Mutating a nanobody against the potassium transporter TrkA

Target sequence, from the potassium transporter TrkA: MELLKSELPGVGMKYQLETKAGSNFIIVHHEDGRREIYCSDPEDQESLIFIAELEDEECMLLSSIIGGWNER

Starting nanobody, numbered sequentially along the chain: EVQLVESGGGLVQAGGSLRLSCAASGFSLRNFVMGWYRQAPGKQRVVVASIFIASGGDYPDSVKGRFTISRDNAKNTVYLQMNSLKPEDTAVYYCAKLSLSSDDDVSHWGQGTQVTVSS

The predicted pose of the binder on its target:
């Protein structure tokens, strides 16, 4: 598993994560605050499938759920 | 075969406006991030607008507020509306198909259209 991080000129930051099961997520942090999640189409790896656009609070909630973090 | 064909360039006075078009063929525009780049003589190509699949445009500070990228997926066409043009906007403008899944940003370029802004 490898996390790739790179700058997208004029946009912000791109993060690419390939999971052990073969999913390839592409996450974009726009400089204006937009957060987007895509995955590559398994039939055409250059083609993108839109998953979600998230606001900051939604990102915090999703990461907590995925990570299994609970408040007591 | 992927092809990108730009049109709408020309000569315009400072303060004027132009709208560039990029007709795409050989792929469906809706599944890709697209961009407009420009190259002044002796300089490298630089991005002036990017448009994502579900969201609006991104712009460097030099053109923010003056340039607007848009797409019409039904016509398989990308546009660049350029307002309040300045002599420093003079360049060849290129449409680009981006590949976010590789280290190279641009997978295909158009042939370019000249924009000349006179003072």
């Amino acid at each position: 598993m490898e996390l790739l991080k790179s700058e997208l000129p004029g946009v912000g930051m791109k993060y690419q994560l390939e999971t052990k099961a073969g999913s390839n997520f592409i996450i974009v942090h726009h400089e204006d605050g937009r957060r987007e999640i895509y995955c590559s189409d398994p039939e055409d790896q250059e083609s993108l499938i839109f998953i979600a656009e998230l606001e900051d609070e939604e990102c915090m909630l999703l990461s907590s759920i995925i990570g299994g973090w609970n408040e007591r | 075969e992927v092809q990108l064909v730009e049109s709408g360039g020309g000569l315009v006075q400072a303060g004027g406006s132009l709208r560039l078009s990029c007709a795409a063929s050989g792929f469906s525009l809706r599944n890709f991030v697209m961009g407009w780049y420009r190259q002044a003589p002796g300089k490298q190509r630089v991005v002036v607008a990017s448009i994502f699949i579900a969201s609006g445009g991104d712009y460097p500070d030099s053109v923010k507020g003056r340039f607007t990228i848009s797409r019409d997926n039904a016509k398989n066409t990308v546009y660049l509306q350029m307002n309040s043009l300045k002599p420093e906007d003079t360049a060849v403008y290129y449409c680009a198909k981006l590949s976010l899944s590789s280290d190279d940003d641009v997978s295909h370029w158009g042939q370019g259209t000249q924009v000349t802004v006179s003072s």

All structures and changes in binding described here are computational predictions, with no measurement to confirm them.

Round 1. The nanobody receives leucine in place of Ile53, arginine in place of Ala54 and phenylalanine in place of Ser101. On the target, Ile53 touches Tyr38 and Leu48, Ala54 touches Phe50, and Ser101 hydrogen-bonds with Gln16 and Gln45. The variant is expected to be a stronger binder and becomes the parent sequence. Leu53 and Arg54 keep the same partners, while Phe101 settles against target Asn24, Ile26, Ser40, Glu46 and Leu48. Covering this partly hydrophobic patch plausibly helps, though any of the mutations could contribute.

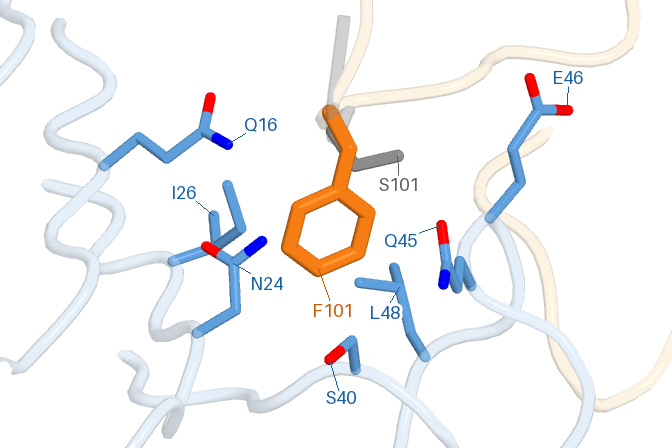
Phenylalanine (new, orange) in place of Ser101 (old, gray), with target residues including Ile26, Glu46 and Leu48 in blue. The close-ups each come from a single predicted structure, whose polar contacts are dashed; the text goes by what most predictions agree on, which may be fewer bonds.

Round 2. The mutations are leucine in place of Phe32, lysine in place of Arg54 and glutamine in place of Phe101. The outgoing residues touch target Glu46 and Ser47, Phe50, and the Ile26 patch, respectively. Predicted binding is weaker. Lys54 still reaches Phe50, but Leu32 only grazes its partners, and Gln101 makes hydrogen bonds while covering less of the patch. Those bonds probably fail to repay the lost aromatic packing.

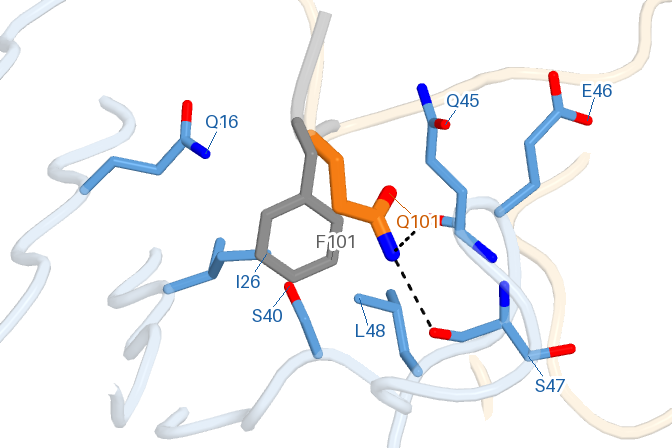
Glutamine in place of Phe101, near target Gln16, Ile26 and Glu46.

Round 3. Arginine goes in place of Asn31, isoleucine in place of Leu53, alanine in place of Arg54 and glycine in place of Ser55. Asn31 pairs backbones with target Leu48, Leu53 and Arg54 cover target Tyr38, Leu48 and Phe50, and Ser55 hydrogen-bonds to target Arg34 and Glu36. The result is a predicted loss. Arg31 adds a salt bridge to target Asp41, but the bonds from binder positions 55 and 56 disappear, which may outweigh it.

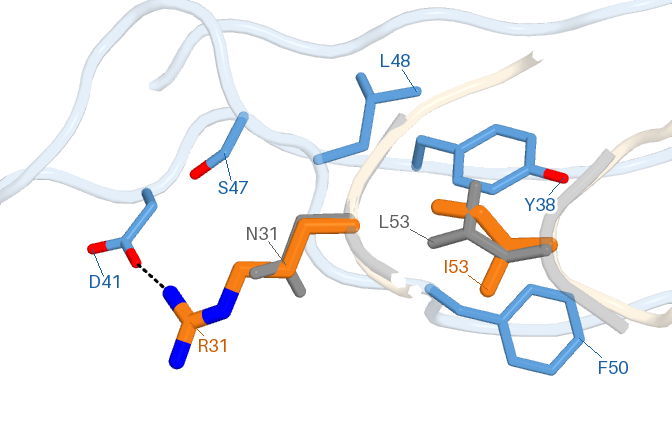
Arginine in place of Asn31 and isoleucine in place of Leu53, near target Tyr38, Asp41 and Leu48.

Round 4. This round puts valine in place of Phe52, tyrosine in place of Ser55, threonine in place of Asp58 and glutamate in place of Phe101. Phe52 rests on target Val11, Val28, His30 and Tyr38, Ser55 and Asp58 engage target Arg34, and Phe101 covers its patch. The set is predicted to destabilize the complex greatly. No reliable binding geometry emerges, though losing both rings and bringing a negative charge near target Glu46 are plausible costs.

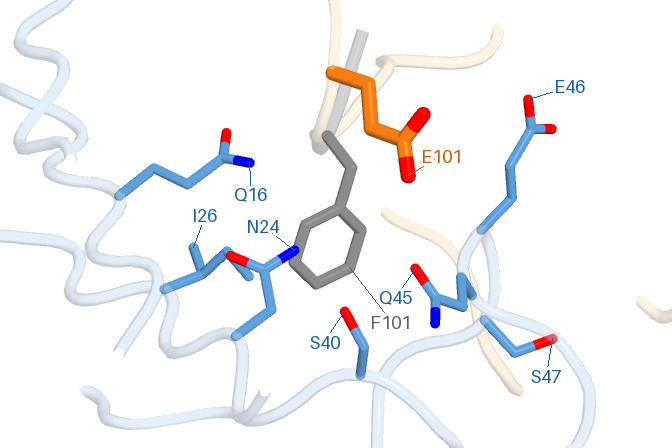
Glutamate in place of Phe101, near target Ile26, Ser40 and Glu46.

Round 5. The binder takes proline in place of Leu53, alanine in place of Arg54 and tyrosine in place of Asp58. Leu53 and Arg54 lie against target Tyr38, Leu48 and Phe50, while Asp58 bonds to target His30 and Arg34. Predicted binding is much weaker. The contacts are too uncertain to read. Proline may distort this loop, CDR2, and tyrosine cannot reproduce the aspartate's salt bridge.

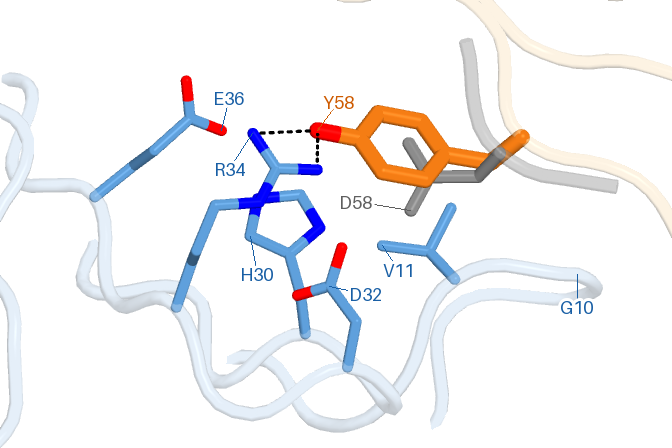
Tyrosine in place of Asp58, near target Val11, His30 and Arg34.

Round 6. Proline goes in place of both Gly57 and Asp58, aspartate in place of Ser99 and threonine in place of Leu100. On the target, Gly57 and Asp58 adjoin Arg34, Ser99 grazes Glu46, and Leu100 contacts Leu8, Lys14 and Ile26. A large predicted loss follows, with no dependable placement of the binder. Adjacent prolines could strain CDR2, aspartate could repel Glu46, and threonine offers less hydrophobic surface than leucine.

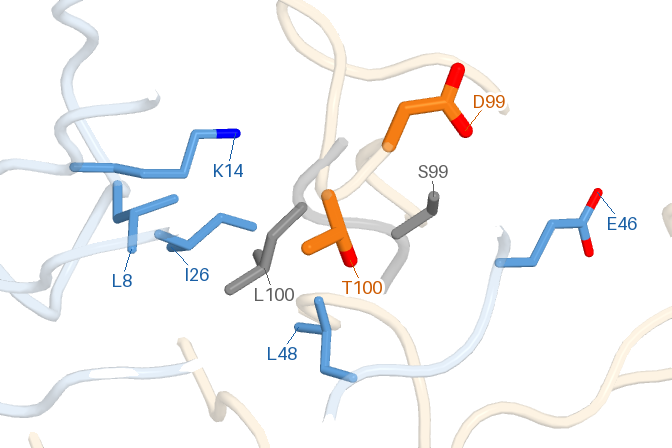
Threonine in place of Leu100 and aspartate in place of Ser99, near target Leu8, Ile26 and Glu46.

Round 7. The variant has threonine in place of Phe52, methionine in place of Asp58 and tryptophan in place of both Gly56 and Ser102. Phe52 and Asp58 share target Val11 and His30, Gly56 bonds to target Arg34, and Ser102 skims target Lys14. The combination is computed to be highly unfavorable. The binder shifts, Thr52 scarcely reaches target Tyr38, and Ser55 loses its bonds. The tryptophans and methionine find contacts, but these apparently cannot replace the original fit.

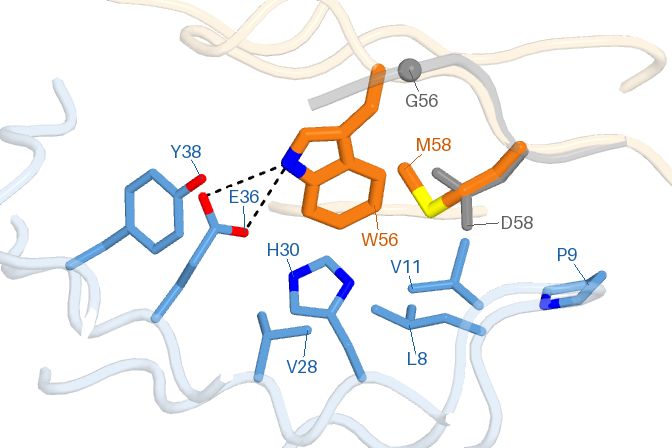
Methionine in place of Asp58 and tryptophan in place of Gly56, near target Val11, His30 and Glu36, with the old binder overlaid on the new pose.

Round 8. Serine comes in place of Gly57, tyrosine in place of Leu100 and arginine in place of Ser102. Leu100 sits against target Leu8, Lys14 and Ile26, while Gly57 and Ser102 brush target Arg34 and Lys14. This design is expected to be a weaker binder. Tyr100 keeps the leucine's partners and Arg102 hardly engages. Ser57 bonds to Arg34, but Gly56 loses its bond and Ser55 its packing there, suggesting a disturbed CDR2.

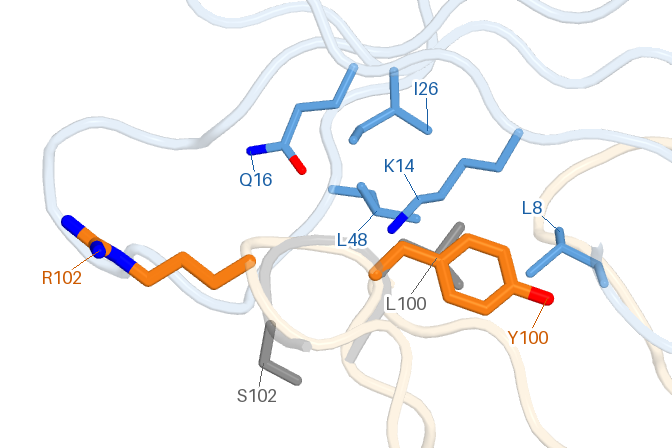
Tyrosine in place of Leu100 and arginine in place of Ser102, near target Leu8, Lys14 and Gln16.

Round 9. The mutations are glutamine in place of Phe52 and methionine in place of both Arg54 and Leu100. Phe52 covers the surface around target Val28, Arg54 meets target Phe50, and Leu100 touches target Leu8, Lys14 and Ile26. The predicted loss is large. No trustworthy arrangement is found, but a polar amide seems a poor match for the surface that Phe52 covers.

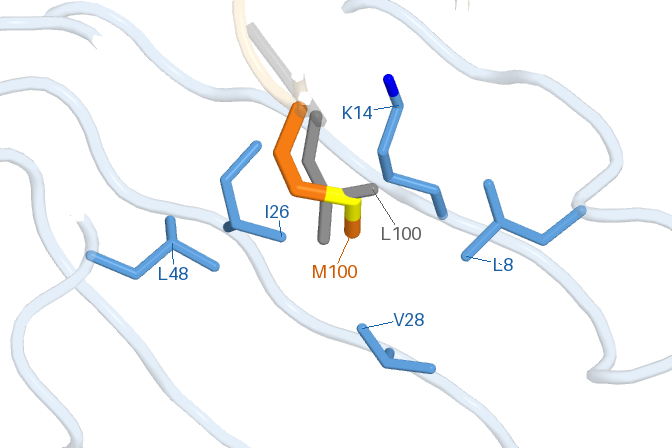
Methionine in place of Leu100, near target Leu8, Lys14 and Ile26.

Round 10. Lysine goes in place of Asn31, tyrosine in place of Leu98 and asparagine in place of Asp105. Asn31 bonds to the backbone of target Leu48, Leu98 has no lasting contact, and Asp105 forms a salt bridge with target Lys14. Together they are predicted to stabilize the complex, and they enter the parent sequence. Lys31 keeps the backbone bond and pairs with target Asp41, Asn105 touches target Leu8, and Tyr98 finds no steady partner. A more positive binder may suit this acidic target.

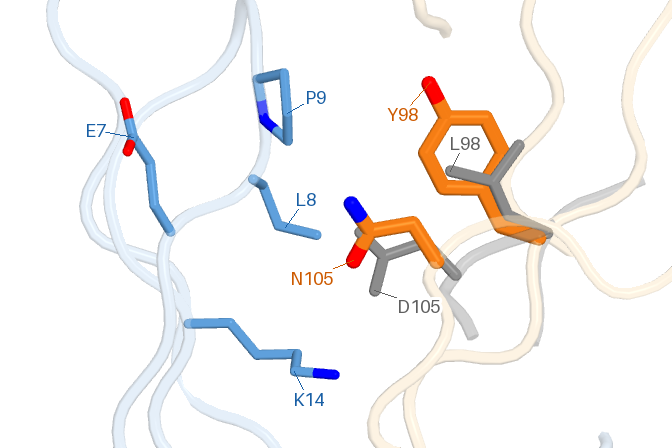
Asparagine in place of Asp105 and tyrosine in place of Leu98, near target Leu8, Pro9 and Lys14.

Round 11. The binder receives asparagine in place of Phe52, isoleucine in place of Leu53, aspartate in place of Gly56 and lysine in place of Phe101. On the target, Phe52 and Leu53 share Tyr38, Gly56 bonds to Arg34, and Phe101 covers the Ile26 patch. Predicted binding is far weaker. Asn52 and Lys101 form hydrogen bonds but abandon the rings' packing, and Asp56 lies near target Glu36 and Glu53. Lost hydrophobic contact and charge repulsion are likely causes.

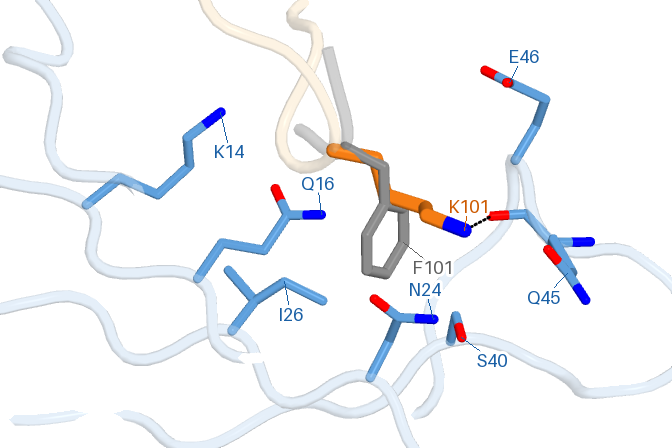
Lysine in place of Phe101, near target Gln16, Ile26 and Gln45.

Round 12. Arginine goes in place of both Lys31 and Gly57, and isoleucine in place of Leu53. Lys31 pairs with target Asp41, Gly57 grazes target Arg34, and Leu53 contacts target Tyr38 and Leu48. The variant is expected to be a much weaker binder. Arg31 lacks the salt bridge here, Ile53 keeps the same partners, and the Arg57 backbone bonds to Arg34. These modest differences do not explain so large a loss.

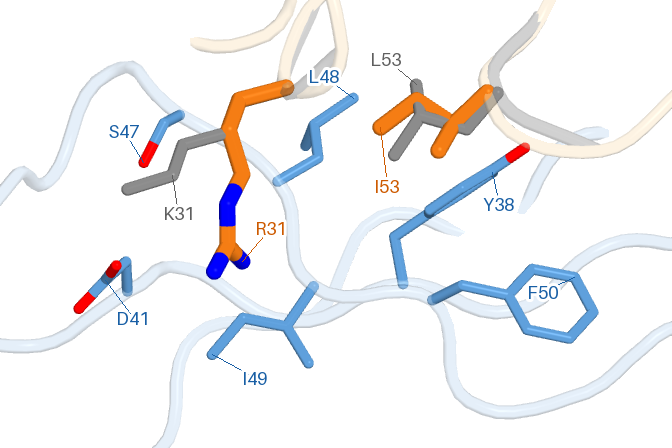
Arginine in place of Lys31 and isoleucine in place of Leu53, near target Tyr38, Asp41 and Leu48.

Round 13. This round puts arginine in place of Lys31, tyrosine in place of Phe32, proline in place of Arg54 and threonine in place of Gly57. The old residues' target neighbors include Asp41, Glu46, Phe50 and Arg34, respectively. The set is computed to be strongly unfavorable. Contacts persist and hydrogen bonds are even added, so they offer no explanation. Proline, or the loss of a flexible glycine, might strain CDR2.

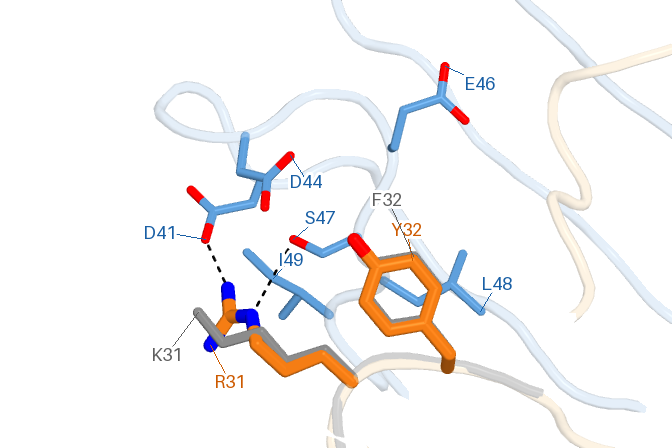
Arginine in place of Lys31 and tyrosine in place of Phe32, near target Asp41, Glu46 and Ser47.

Round 14. The variant carries phenylalanine in place of Leu29, tyrosine in place of Phe32, serine in place of Gly56 and asparagine in place of Ser99. Phe32 rests on target Glu46 and Ser47, Gly56 bonds to target Arg34, and the others lack steady contacts. A predicted gain makes this the parent sequence. Tyr32 keeps its packing and hydrogen-bonds to target Asp44 and the Ser47 backbone, while Asn99 bonds to Glu46. Phe29 has no steady partner and Ser56 only brushes Arg34, so the added donors on the acidic target loop are a likely source.

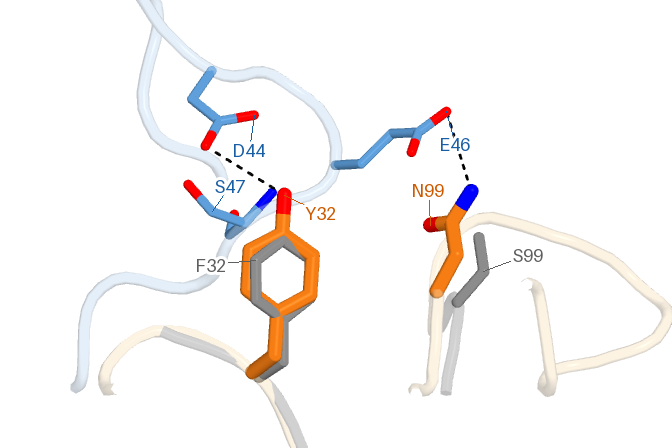
Tyrosine in place of Phe32 and asparagine in place of Ser99, near target Asp44, Glu46 and Ser47.

Round 15. Phenylalanine goes in place of Tyr32, aspartate in place of Gly57 and asparagine in place of Asp58. Tyr32 bonds to target Asp44 and Ser47, while Gly57 grazes target Arg34 and Asp58 forms a salt bridge with it. Predicted binding is about unchanged, and the parent sequence stays. Phe32 loses the hydrogen bonds, but Asn58 bonds to target His30 and Arg34, the Asp57 backbone to Arg34, and Ser56 to target Glu36. Gains and losses may cancel, or each may be small.

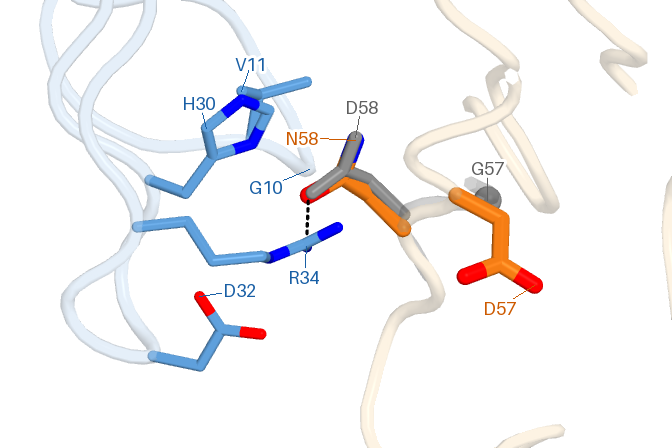
Asparagine in place of Asp58 and aspartate in place of Gly57, near target His30, Asp32 and Arg34.

Round 16. The binder takes isoleucine in place of Lys31 and phenylalanine in place of both Tyr32 and Tyr59. Lys31 and Tyr32 bond to target Asp41 and Asp44, and Tyr59 skims target Gly10. The mutations are predicted to destabilize the complex severely, and the binder cannot be placed with confidence. Since Phe32 is tolerated in round 15, suspicion falls on Ile31, Phe59 or the combined removal of polar groups.

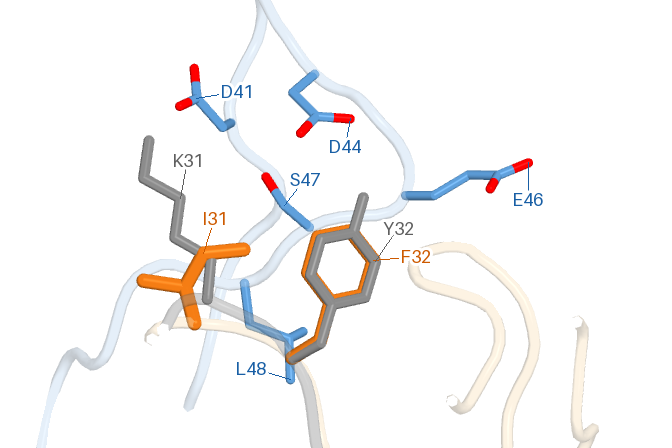
Isoleucine in place of Lys31 and phenylalanine in place of Tyr32, overlaid on the earlier pose near target Asp41 and Asp44.

Round 17. Lysine comes in place of Ser28, methionine in place of Lys31 and arginine in place of Tyr32. Ser28 grazes target Asp44, Tyr32 bonds to it, and Lys31 pairs with target Asp41. Predicted binding is weaker. Lys28 takes over the Asp41 salt bridge, and Arg32 forms others with target Asp44 and Glu46. Salt bridges carry a cost in shedding water, so they may not compensate for losing the ring and Lys31.

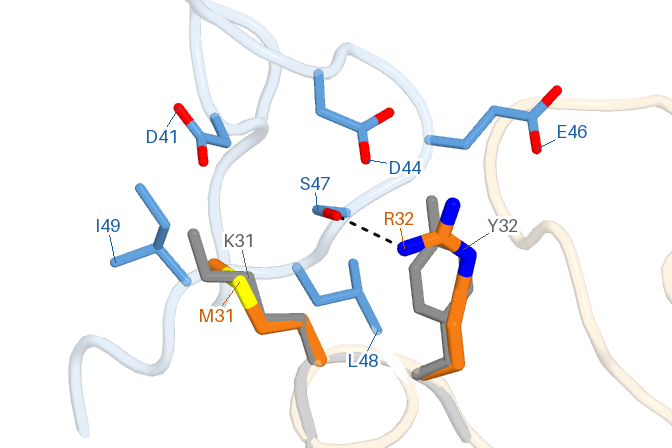
Arginine in place of Tyr32 and methionine in place of Lys31, near target Asp41, Asp44 and Glu46.

Round 18. The mutations are arginine in place of Lys31, alanine in place of Arg54 and tyrosine in place of Phe101. The outgoing residues engage target Asp41, Phe50 and the Ile26 patch, respectively. The change is computed to be unfavorable. Arg31 retains the salt bridge and Tyr101 keeps its packing while adding hydrogen bonds, but Ala54 scarcely reaches Phe50. That loosened contact is a possible cause.

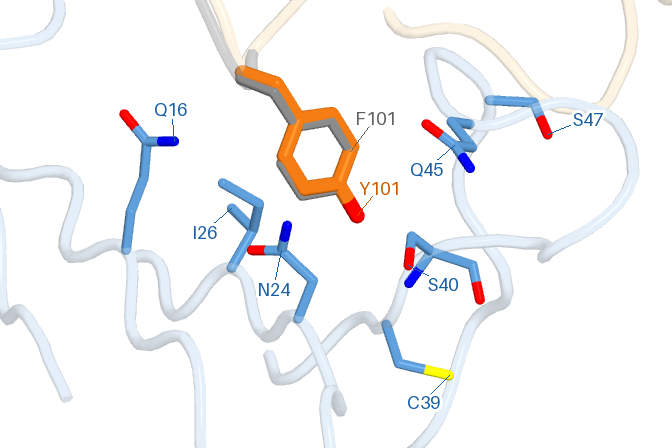
Tyrosine in place of Phe101, near target Gln16, Ile26 and Ser40.

The best design comes from round 14, also carries the mutations of rounds 1 and 10, and is expected to be a far stronger binder than the starting nanobody.

Its sequence: EVQLVESGGGLVQAGGSLRLSCAASGFSFRKYVMGWYRQAPGKQRVVVASIFLRSSGDYPDSVKGRFTISRDNAKNTVYLQMNSLKPEDTAVYYCAKYNLFSDDNVSHWGQGTQVTVSS

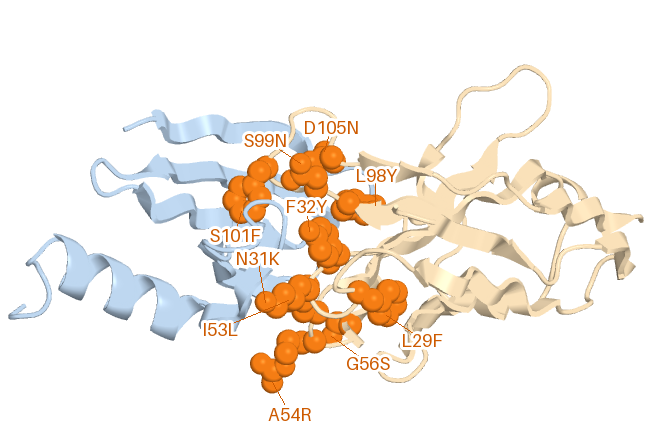
The final complex, with the target pale blue, the binder pale orange and side chains that differ from the start as orange spheres.

Because mutations always come in groups, preferences at single positions are inferences. The predictions favor a hydrophobic center: binder Phe52 on target Val11, Val28, His30 and Tyr38, Leu53 on target Tyr38 and Leu48, Leu100 on target Leu8 and Ile26, and Phe101 over target Ile26 and Leu48. Around it, they favor the long Arg54 against target Phe50, Ser55 near target Arg34, and aspartate or asparagine at binder position 58 to bond with target His30 and Arg34. The target's acidic loop, with Asp41, Asp44 and Glu46, appears best met by binder Lys31, an aromatic ring at 32 and a hydrogen-bond donor such as Asn99.

The predictions disfavor small or polar replacements for binder Phe52 and Phe101, prolines in CDR2, arginine at position 31, and new acidic side chains beside target glutamates. They also suggest that extra hydrogen bonds or salt bridges seldom make up for lost aromatic packing.